The target was a type II toxin-antitoxin system mRNA interferase toxin of the RelE/StbE family, from the Patescibacteria group.

Target sequence: MRLYFTSHFRRVFKQRCRKNQKLKIKIDRQIDLFQNNISHQSLRVHKLKGERINESAFWIEGNLRIVFVKDKQDLILTDIITHDEY

Starting nanobody, numbered sequentially along the chain: EVQLQESGGGLVQAGGSLRLSCAASGSVRNIFQMGWYRQAPGKQREVVAVINSLGETDYVDSVKGRFTISRDNAKNTVYLQMNSLKPEDTAVYYCNVESIRSSDGEEWGKGTLVTVSS

The predicted pose of the binder on its target:
Amino acid sequence: MRLYFTSHFRRVFKQRCRKNQKLKIKIDRQIDLFQNNISHQSLRVHKLKGERINESAFWIEGNLRIVFVKDKQDLILTDIITHDEY
Amino acid sequence: EVQLQESGGGLVQAGGSLRLSCAASGSVRNIFQMGWYRQAPGKQREVVAVINSLGETDYVDSVKGRFTISRDNAKNTVYLQMNSLKPEDTAVYYCNVESIRSSDGEEWGKGTLVTVSS
Repeated sequence: MRLYFTSHFRRVFKQRCRKNQKLKIKIDRQIDLFQNNISHQSLRVHKLKGERINESAFWIEGNLRIVFVKDKQDLILTDIITHDEY
Repeated sequence: EVQLQESGGGLVQAGGSLRLSCAASGSVRNIFQMGWYRQAPGKQREVVAVINSLGETDYVDSVKGRFTISRDNAKNTVYLQMNSLKPEDTAVYYCNVESIRSSDGEEWGKGTLVTVSS
């Protein structure tokens, strides 16, 4: 699976990880797990609801998740959100 | 870490063209964005062009229509084709790579000088 990042994901990643090296390390690990095994149970992958059709999310820590779209062999990371932002 | 190797700078007459290249090596996984920045004498470093992993591009207004950024993902190399060069394009041009693994979130090249004579 090829991994891609939107400009929005990049901006949110930089904002959330500013002065937060522990979060940066956890995100790096979770992305590596996701890239190697999209179905890994620790990722708690699930589809989003409503108008966010074709969007899914995987777990990072606490209530924080990464939003992605799967397009054939491509995985596109689009956002980092809290559970309350679904 | 990511290492950056820049090339293609030099002296050119106004109206001429140059092509800059920057190859990234080392820990090149999960690159968000590559780009070109420039710094003229006595000025702050400014963005020129960026390209993300999806191939989406953005340019500073002063270079739109004249400069084209492109990327070879297989080689982790970014290019800047600079056409219709003007004296105000004279600057040191820096390659930049943003990735998850970079220690400060980004890595910079050493820069390559572009001089445009009138």

All structures and effects described here were computed rather than measured, and may not reflect real binding.

The first swap, R to K at position 29 of the binder, was expected to strengthen binding. Both side chains formed a salt bridge from CDR1 to target D32, so the contacts did not explain the gain. This mutant became the parent sequence.

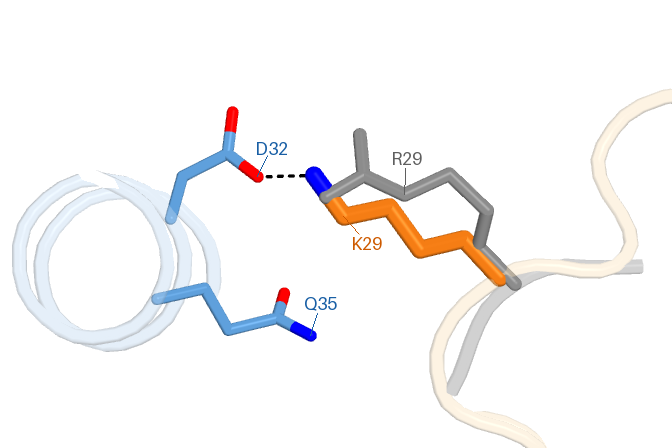
R to K at position 29 beside target D32 and Q35, with the old side chain in gray, the new one in orange and target residues in blue. In every panel, a dashed line is a polar contact in that particular model; some don't hold up in repeat predictions, and the text doesn't count them.

For N to Y at position 30 with N to E at position 52, the prediction was as follows: better binding. Binder N30 had rested only on target F5, whereas the tyrosine covered L3, F5, I31 and D32 and hydrogen-bonded to D32 and Q35. In CDR2, E52 merely grazed target S7, giving up the asparagine's hydrogen bond. The ring's broad reach suggested that Y30 drove the gain, although neither swap was tried alone. Both were carried forward.

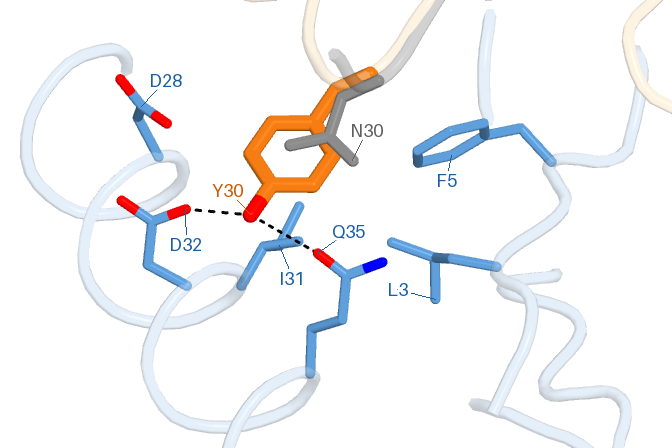
N to Y at position 30, with target L3, F5, D28, I31, D32 and Q35.

Y to G at position 30 was a probable impairment to predicted binding. Glycine hardly reached target F5 and lost the tyrosine's other contacts. A new salt bridge between binder E52 and target R10 evidently did not compensate, and Y30 was retained.

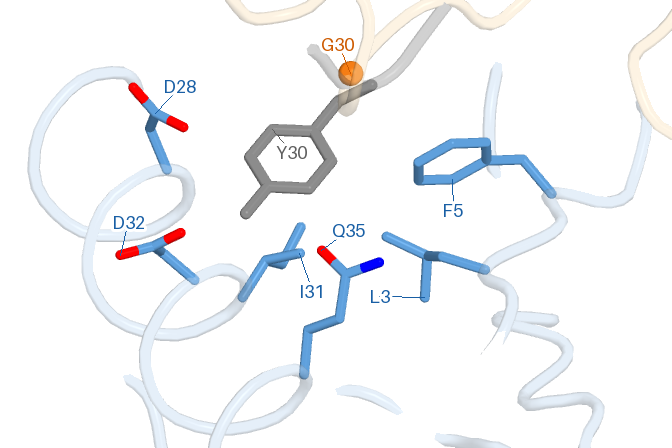
Y to G at position 30, with target L3, F5, D28, I31, D32 and Q35.

The mutant with S to R at position 102 gave no predicted gain and no loss. This CDR3 serine had hydrogen-bonded to target K24 through a backbone interaction, while arginine made no lasting contact. Binder I100 picked up packing against target I31, possibly offsetting the loss. The parent sequence stood.

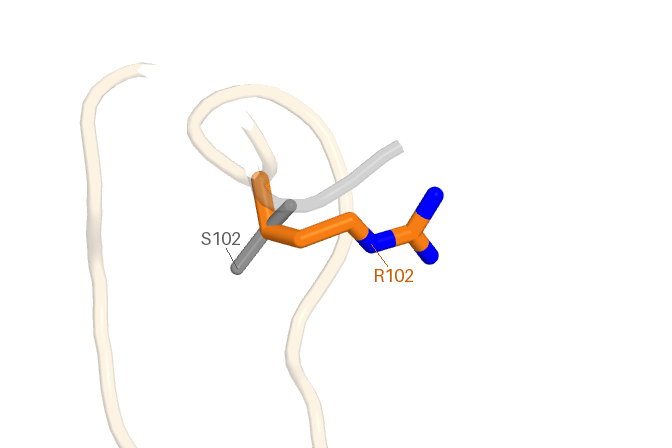
S to R at position 102, with no target residue near enough to be drawn.

Q to W at position 33 and E to W at position 98 were assessed together; the computed verdict was strongly detrimental. Binder Q33 had only brushed target R10, but E98 in CDR3 had formed salt bridges with both R10 and K14. The mutant could not be placed reliably on the target. Lost charge pairing and the bulk of two indoles were both plausible causes, and neither swap was kept.

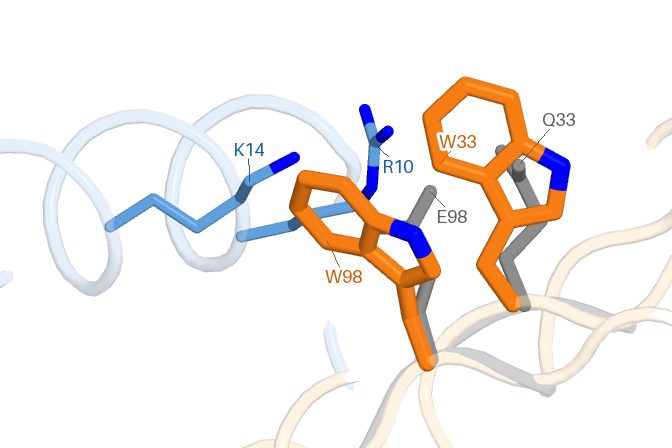
Q to W at position 33 and E to W at position 98, laid onto the earlier design's pose beside target R10 and K14.

On modelling, E to I at position 98 seemed to hurt binding severely. Again no dependable binding pose emerged, this time from a single swap. Isoleucine could not pair with target R10 and K14, which suggested that these neighbouring positive charges needed an acidic partner. E98 stayed.

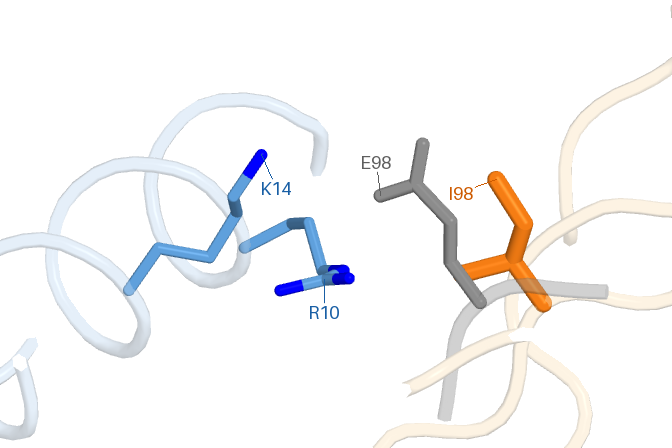
E to I at position 98, with target R10 and K14.

The expectation for L to F at position 54 with R to Y at position 101 was much weaker binding. Binder L54 had packed against target Y4, T6 and I76, and binder R101 had formed salt bridges with D28 and D32. The mutant's placement was too uncertain for new contacts to be read. Either crowding by the phenyl ring or loss of the positive charge could have been responsible, and both swaps were discarded.

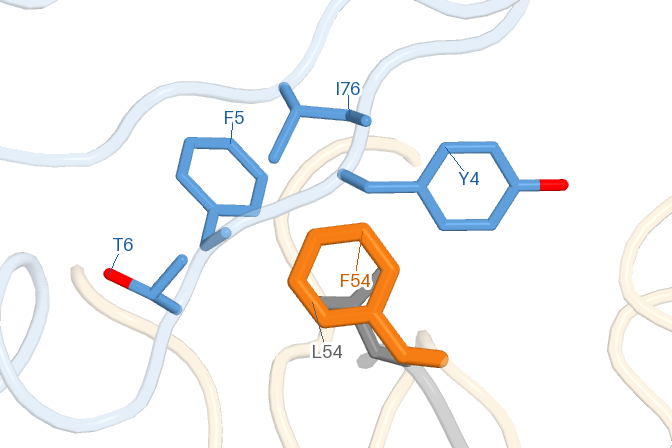
L to F at position 54, with target Y4, F5, T6 and I76.

For F to L at position 32, the prediction was this: it bound the target far better. Leucine touched the same target residues as phenylalanine, namely F5, F9, R10 and F13. Nearby, binder Q33 gained a hydrogen bond to target R10 and binder E52 one to S7, while L54 left target I76. The smaller side chain may have seated more easily in this largely aromatic site, letting its polar neighbours engage. This mutant became the parent sequence.

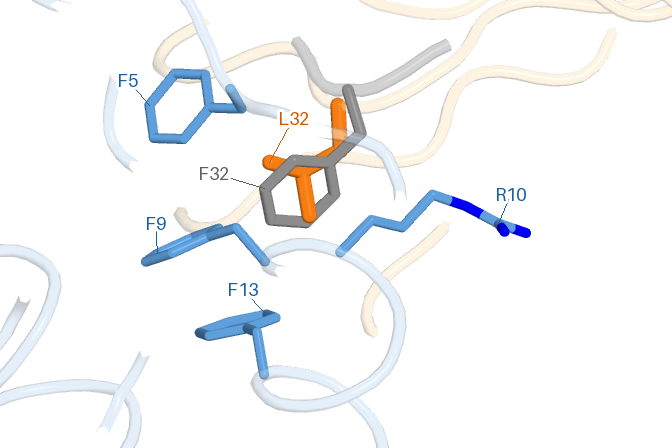
F to L at position 32, with target F5, F9, R10 and F13.

Y to N at position 30 with E to N at position 52, which restored both starting residues, was a likely impairment to modelled binding. Binder N52 still hydrogen-bonded to target S7, but N30 kept only the contact with F5, and binder S53 and L54 stopped packing on that residue. The larger loss thus appeared to lie at position 30. The parent sequence was unchanged.

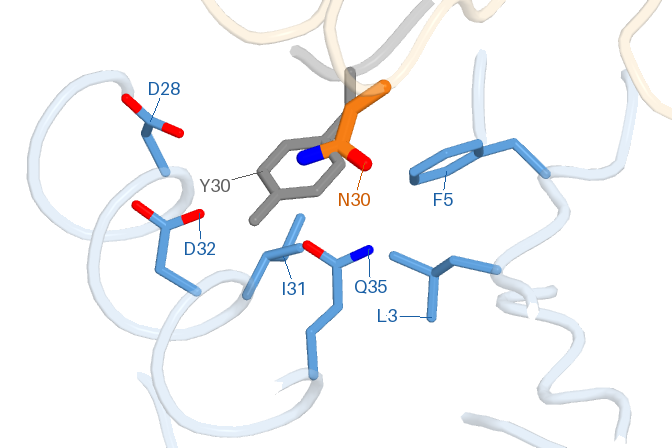
Y to N at position 30, with target L3, F5, D28, I31, D32 and Q35.

The mutant with E to T at position 98 was dropped, being predicted to bind worse. Threonine lay against target R10 but replaced neither salt bridge. Binder E52 paired with R10 instead, losing its hydrogen bond to S7. This shift, or threonine's small polar side chain, may have softened the loss relative to isoleucine, but the acid was still preferred.

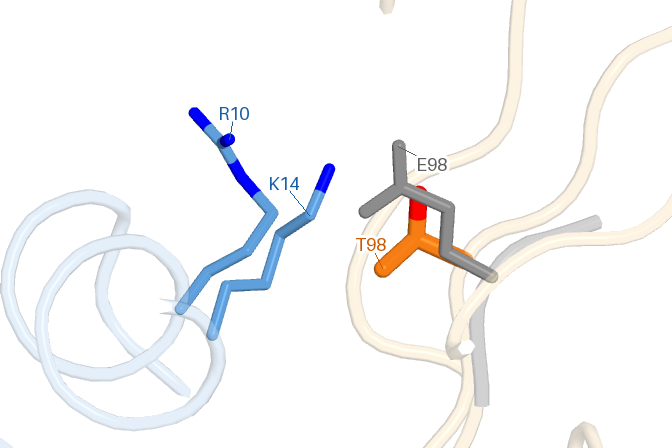
E to T at position 98, with target R10 and K14.

S to E at position 103 was assessed, and the computed verdict was inconsequential. The CDR3 serine had skimmed target Q21 and K24. Glutamate made a backbone hydrogen bond with K24 but no salt bridge, so its charge apparently went unused. The swap was not adopted.

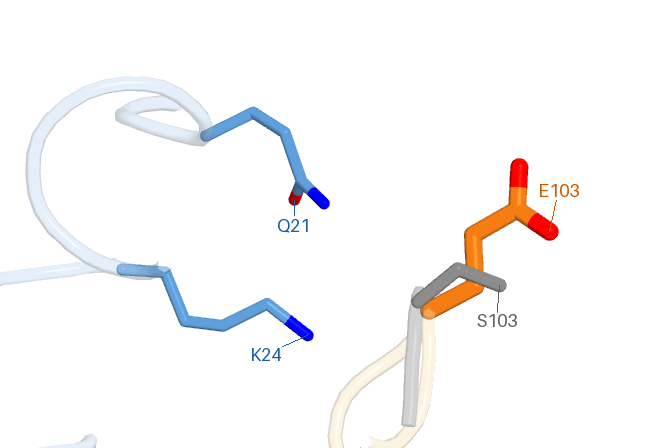
S to E at position 103, with target Q21 and K24.

In the prediction, L to Y at position 32 appeared to hurt binding greatly. Tyrosine kept target F5, R10 and F13 but exchanged F9 for K14, and binder S53 lost its packing on F5. Together with the phenylalanine result, this suggested a site too tight for an aromatic ring, and perhaps too nonpolar for a hydroxyl. L32 was retained.

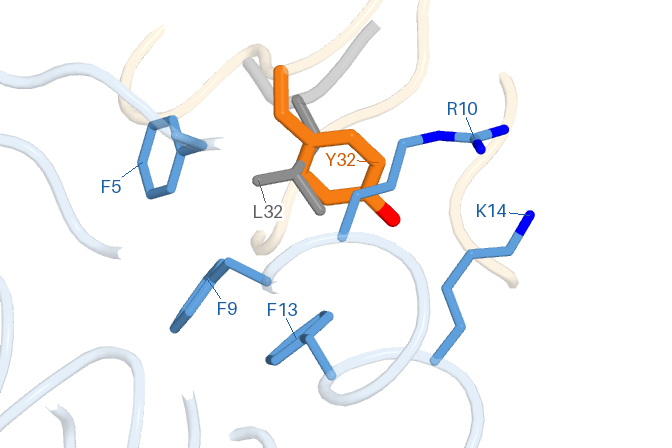
L to Y at position 32, with target F5, F9, R10, F13 and K14.

Y to S at position 30 was expected to weaken binding sharply. Serine scarcely met target F5, and the other packing and hydrogen bonds of Y30 disappeared. A hydroxyl alone seemed insufficient without the ring to cover the hydrophobic surface and carry it to target D32 and Q35. The tyrosine stayed.

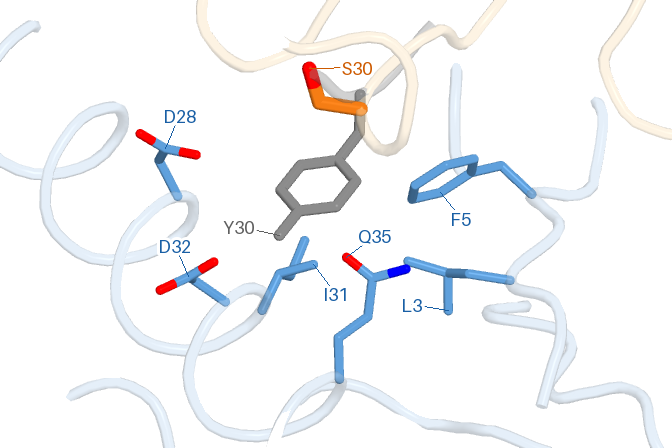
Y to S at position 30, with target L3, F5, D28, I31, D32 and Q35.

For E to Y at position 56, the predicted picture was one of about equal binding. The CDR2 glutamate had made only glancing contact with target S7, and tyrosine found no stable partner, as would fit a position at the rim of the interface. Binder E52 lost its hydrogen bond to S7 at no evident cost. The parent sequence stood.

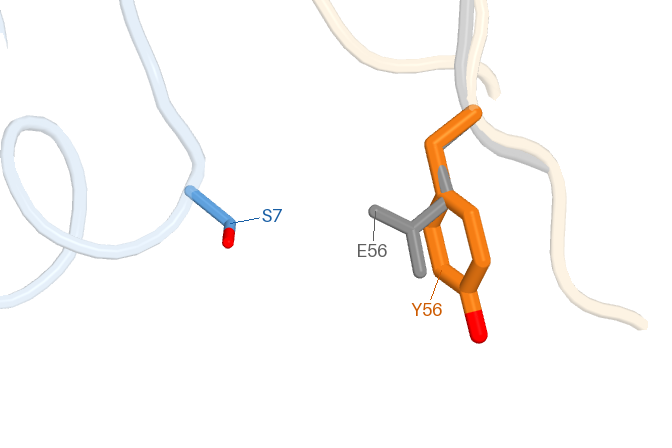
E to Y at position 56, with target S7.

I to M at position 100 was a probable impairment to computed binding. Isoleucine had packed from CDR3 against target F5, F13 and D28, with a backbone hydrogen bond to K24. Methionine kept F5 and F13 and reached F9 and I31, but lost D28 and K24. Additional hydrophobic contacts were therefore not enough, perhaps because the stiffer, branched isoleucine held the loop better. I100 was kept.

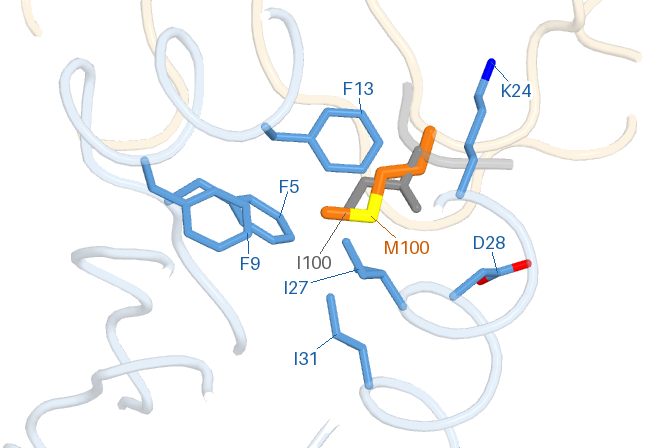
I to M at position 100, with target F5, F9, F13, K24, I27, D28 and I31.

The mutant with L to M at position 32 and E to L at position 52 was set aside, with weaker binding predicted. Methionine contacted the same target residues as leucine. Binder L52 lay against target S7 without hydrogen bonding, and binder S53 and L54 no longer packed on target F5. The effects of the two swaps could not be separated.

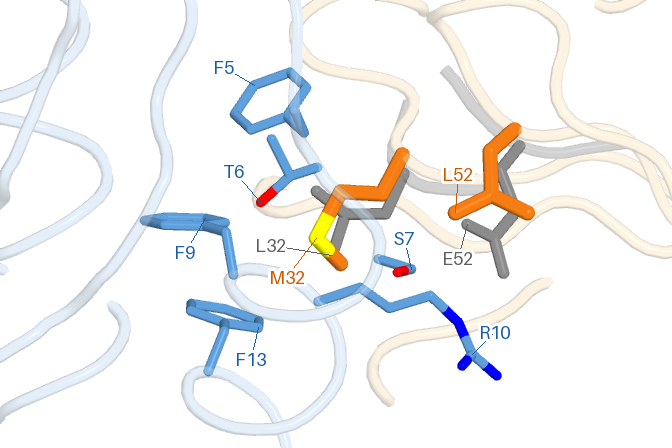
L to M at position 32 and E to L at position 52, with target F5, T6, S7, F9, R10 and F13.

The best design overall carried R to K at position 29, N to Y at position 30, F to L at position 32 and N to E at position 52. It had a confidently modelled interface and was predicted to bind far better than the starting nanobody.

Final sequence: EVQLQESGGGLVQAGGSLRLSCAASGSVKYILQMGWYRQAPGKQREVVAVIESLGETDYVDSVKGRFTISRDNAKNTVYLQMNSLKPEDTAVYYCNVESIRSSDGEEWGKGTLVTVSS

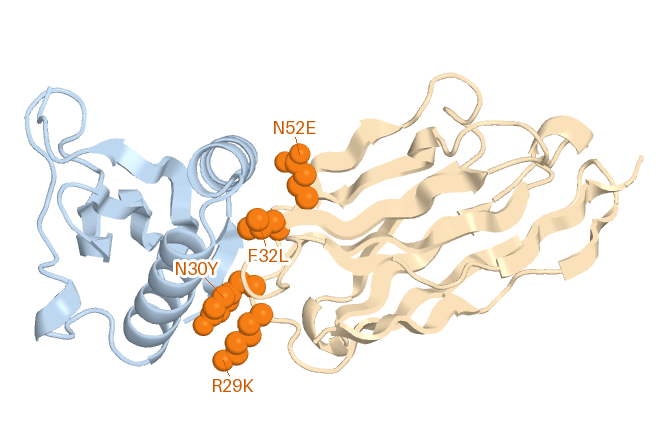
The final complex, with the target in pale blue, the binder in pale orange and side chains differing from the start as orange spheres.

The predictions favored a binder that surrounded target F5, on a strand, and engaged the adjacent helical surfaces. At binder position 30 they favored tyrosine, which spanned target L3, F5 and I31 and hydrogen-bonded to D32 and Q35; small residues fared worse. Against target F9 and F13 they favored compact, branched aliphatic side chains: leucine rather than an aromatic ring at binder position 32, and isoleucine rather than methionine at 100. They also favored an acid at binder position 98, facing target R10 and K14, where every uncharged replacement did worse.

Binder R101 against target D28 and D32, L54 against Y4, F5 and T6, and the hydrogen bonds of Q33, E52 and S53 completed the modelled interface, although none of these residues was swapped alone. Binder K29 made no steady contact in the final model, and larger side chains at the peripheral positions 56, 102 and 103 brought no predicted benefit.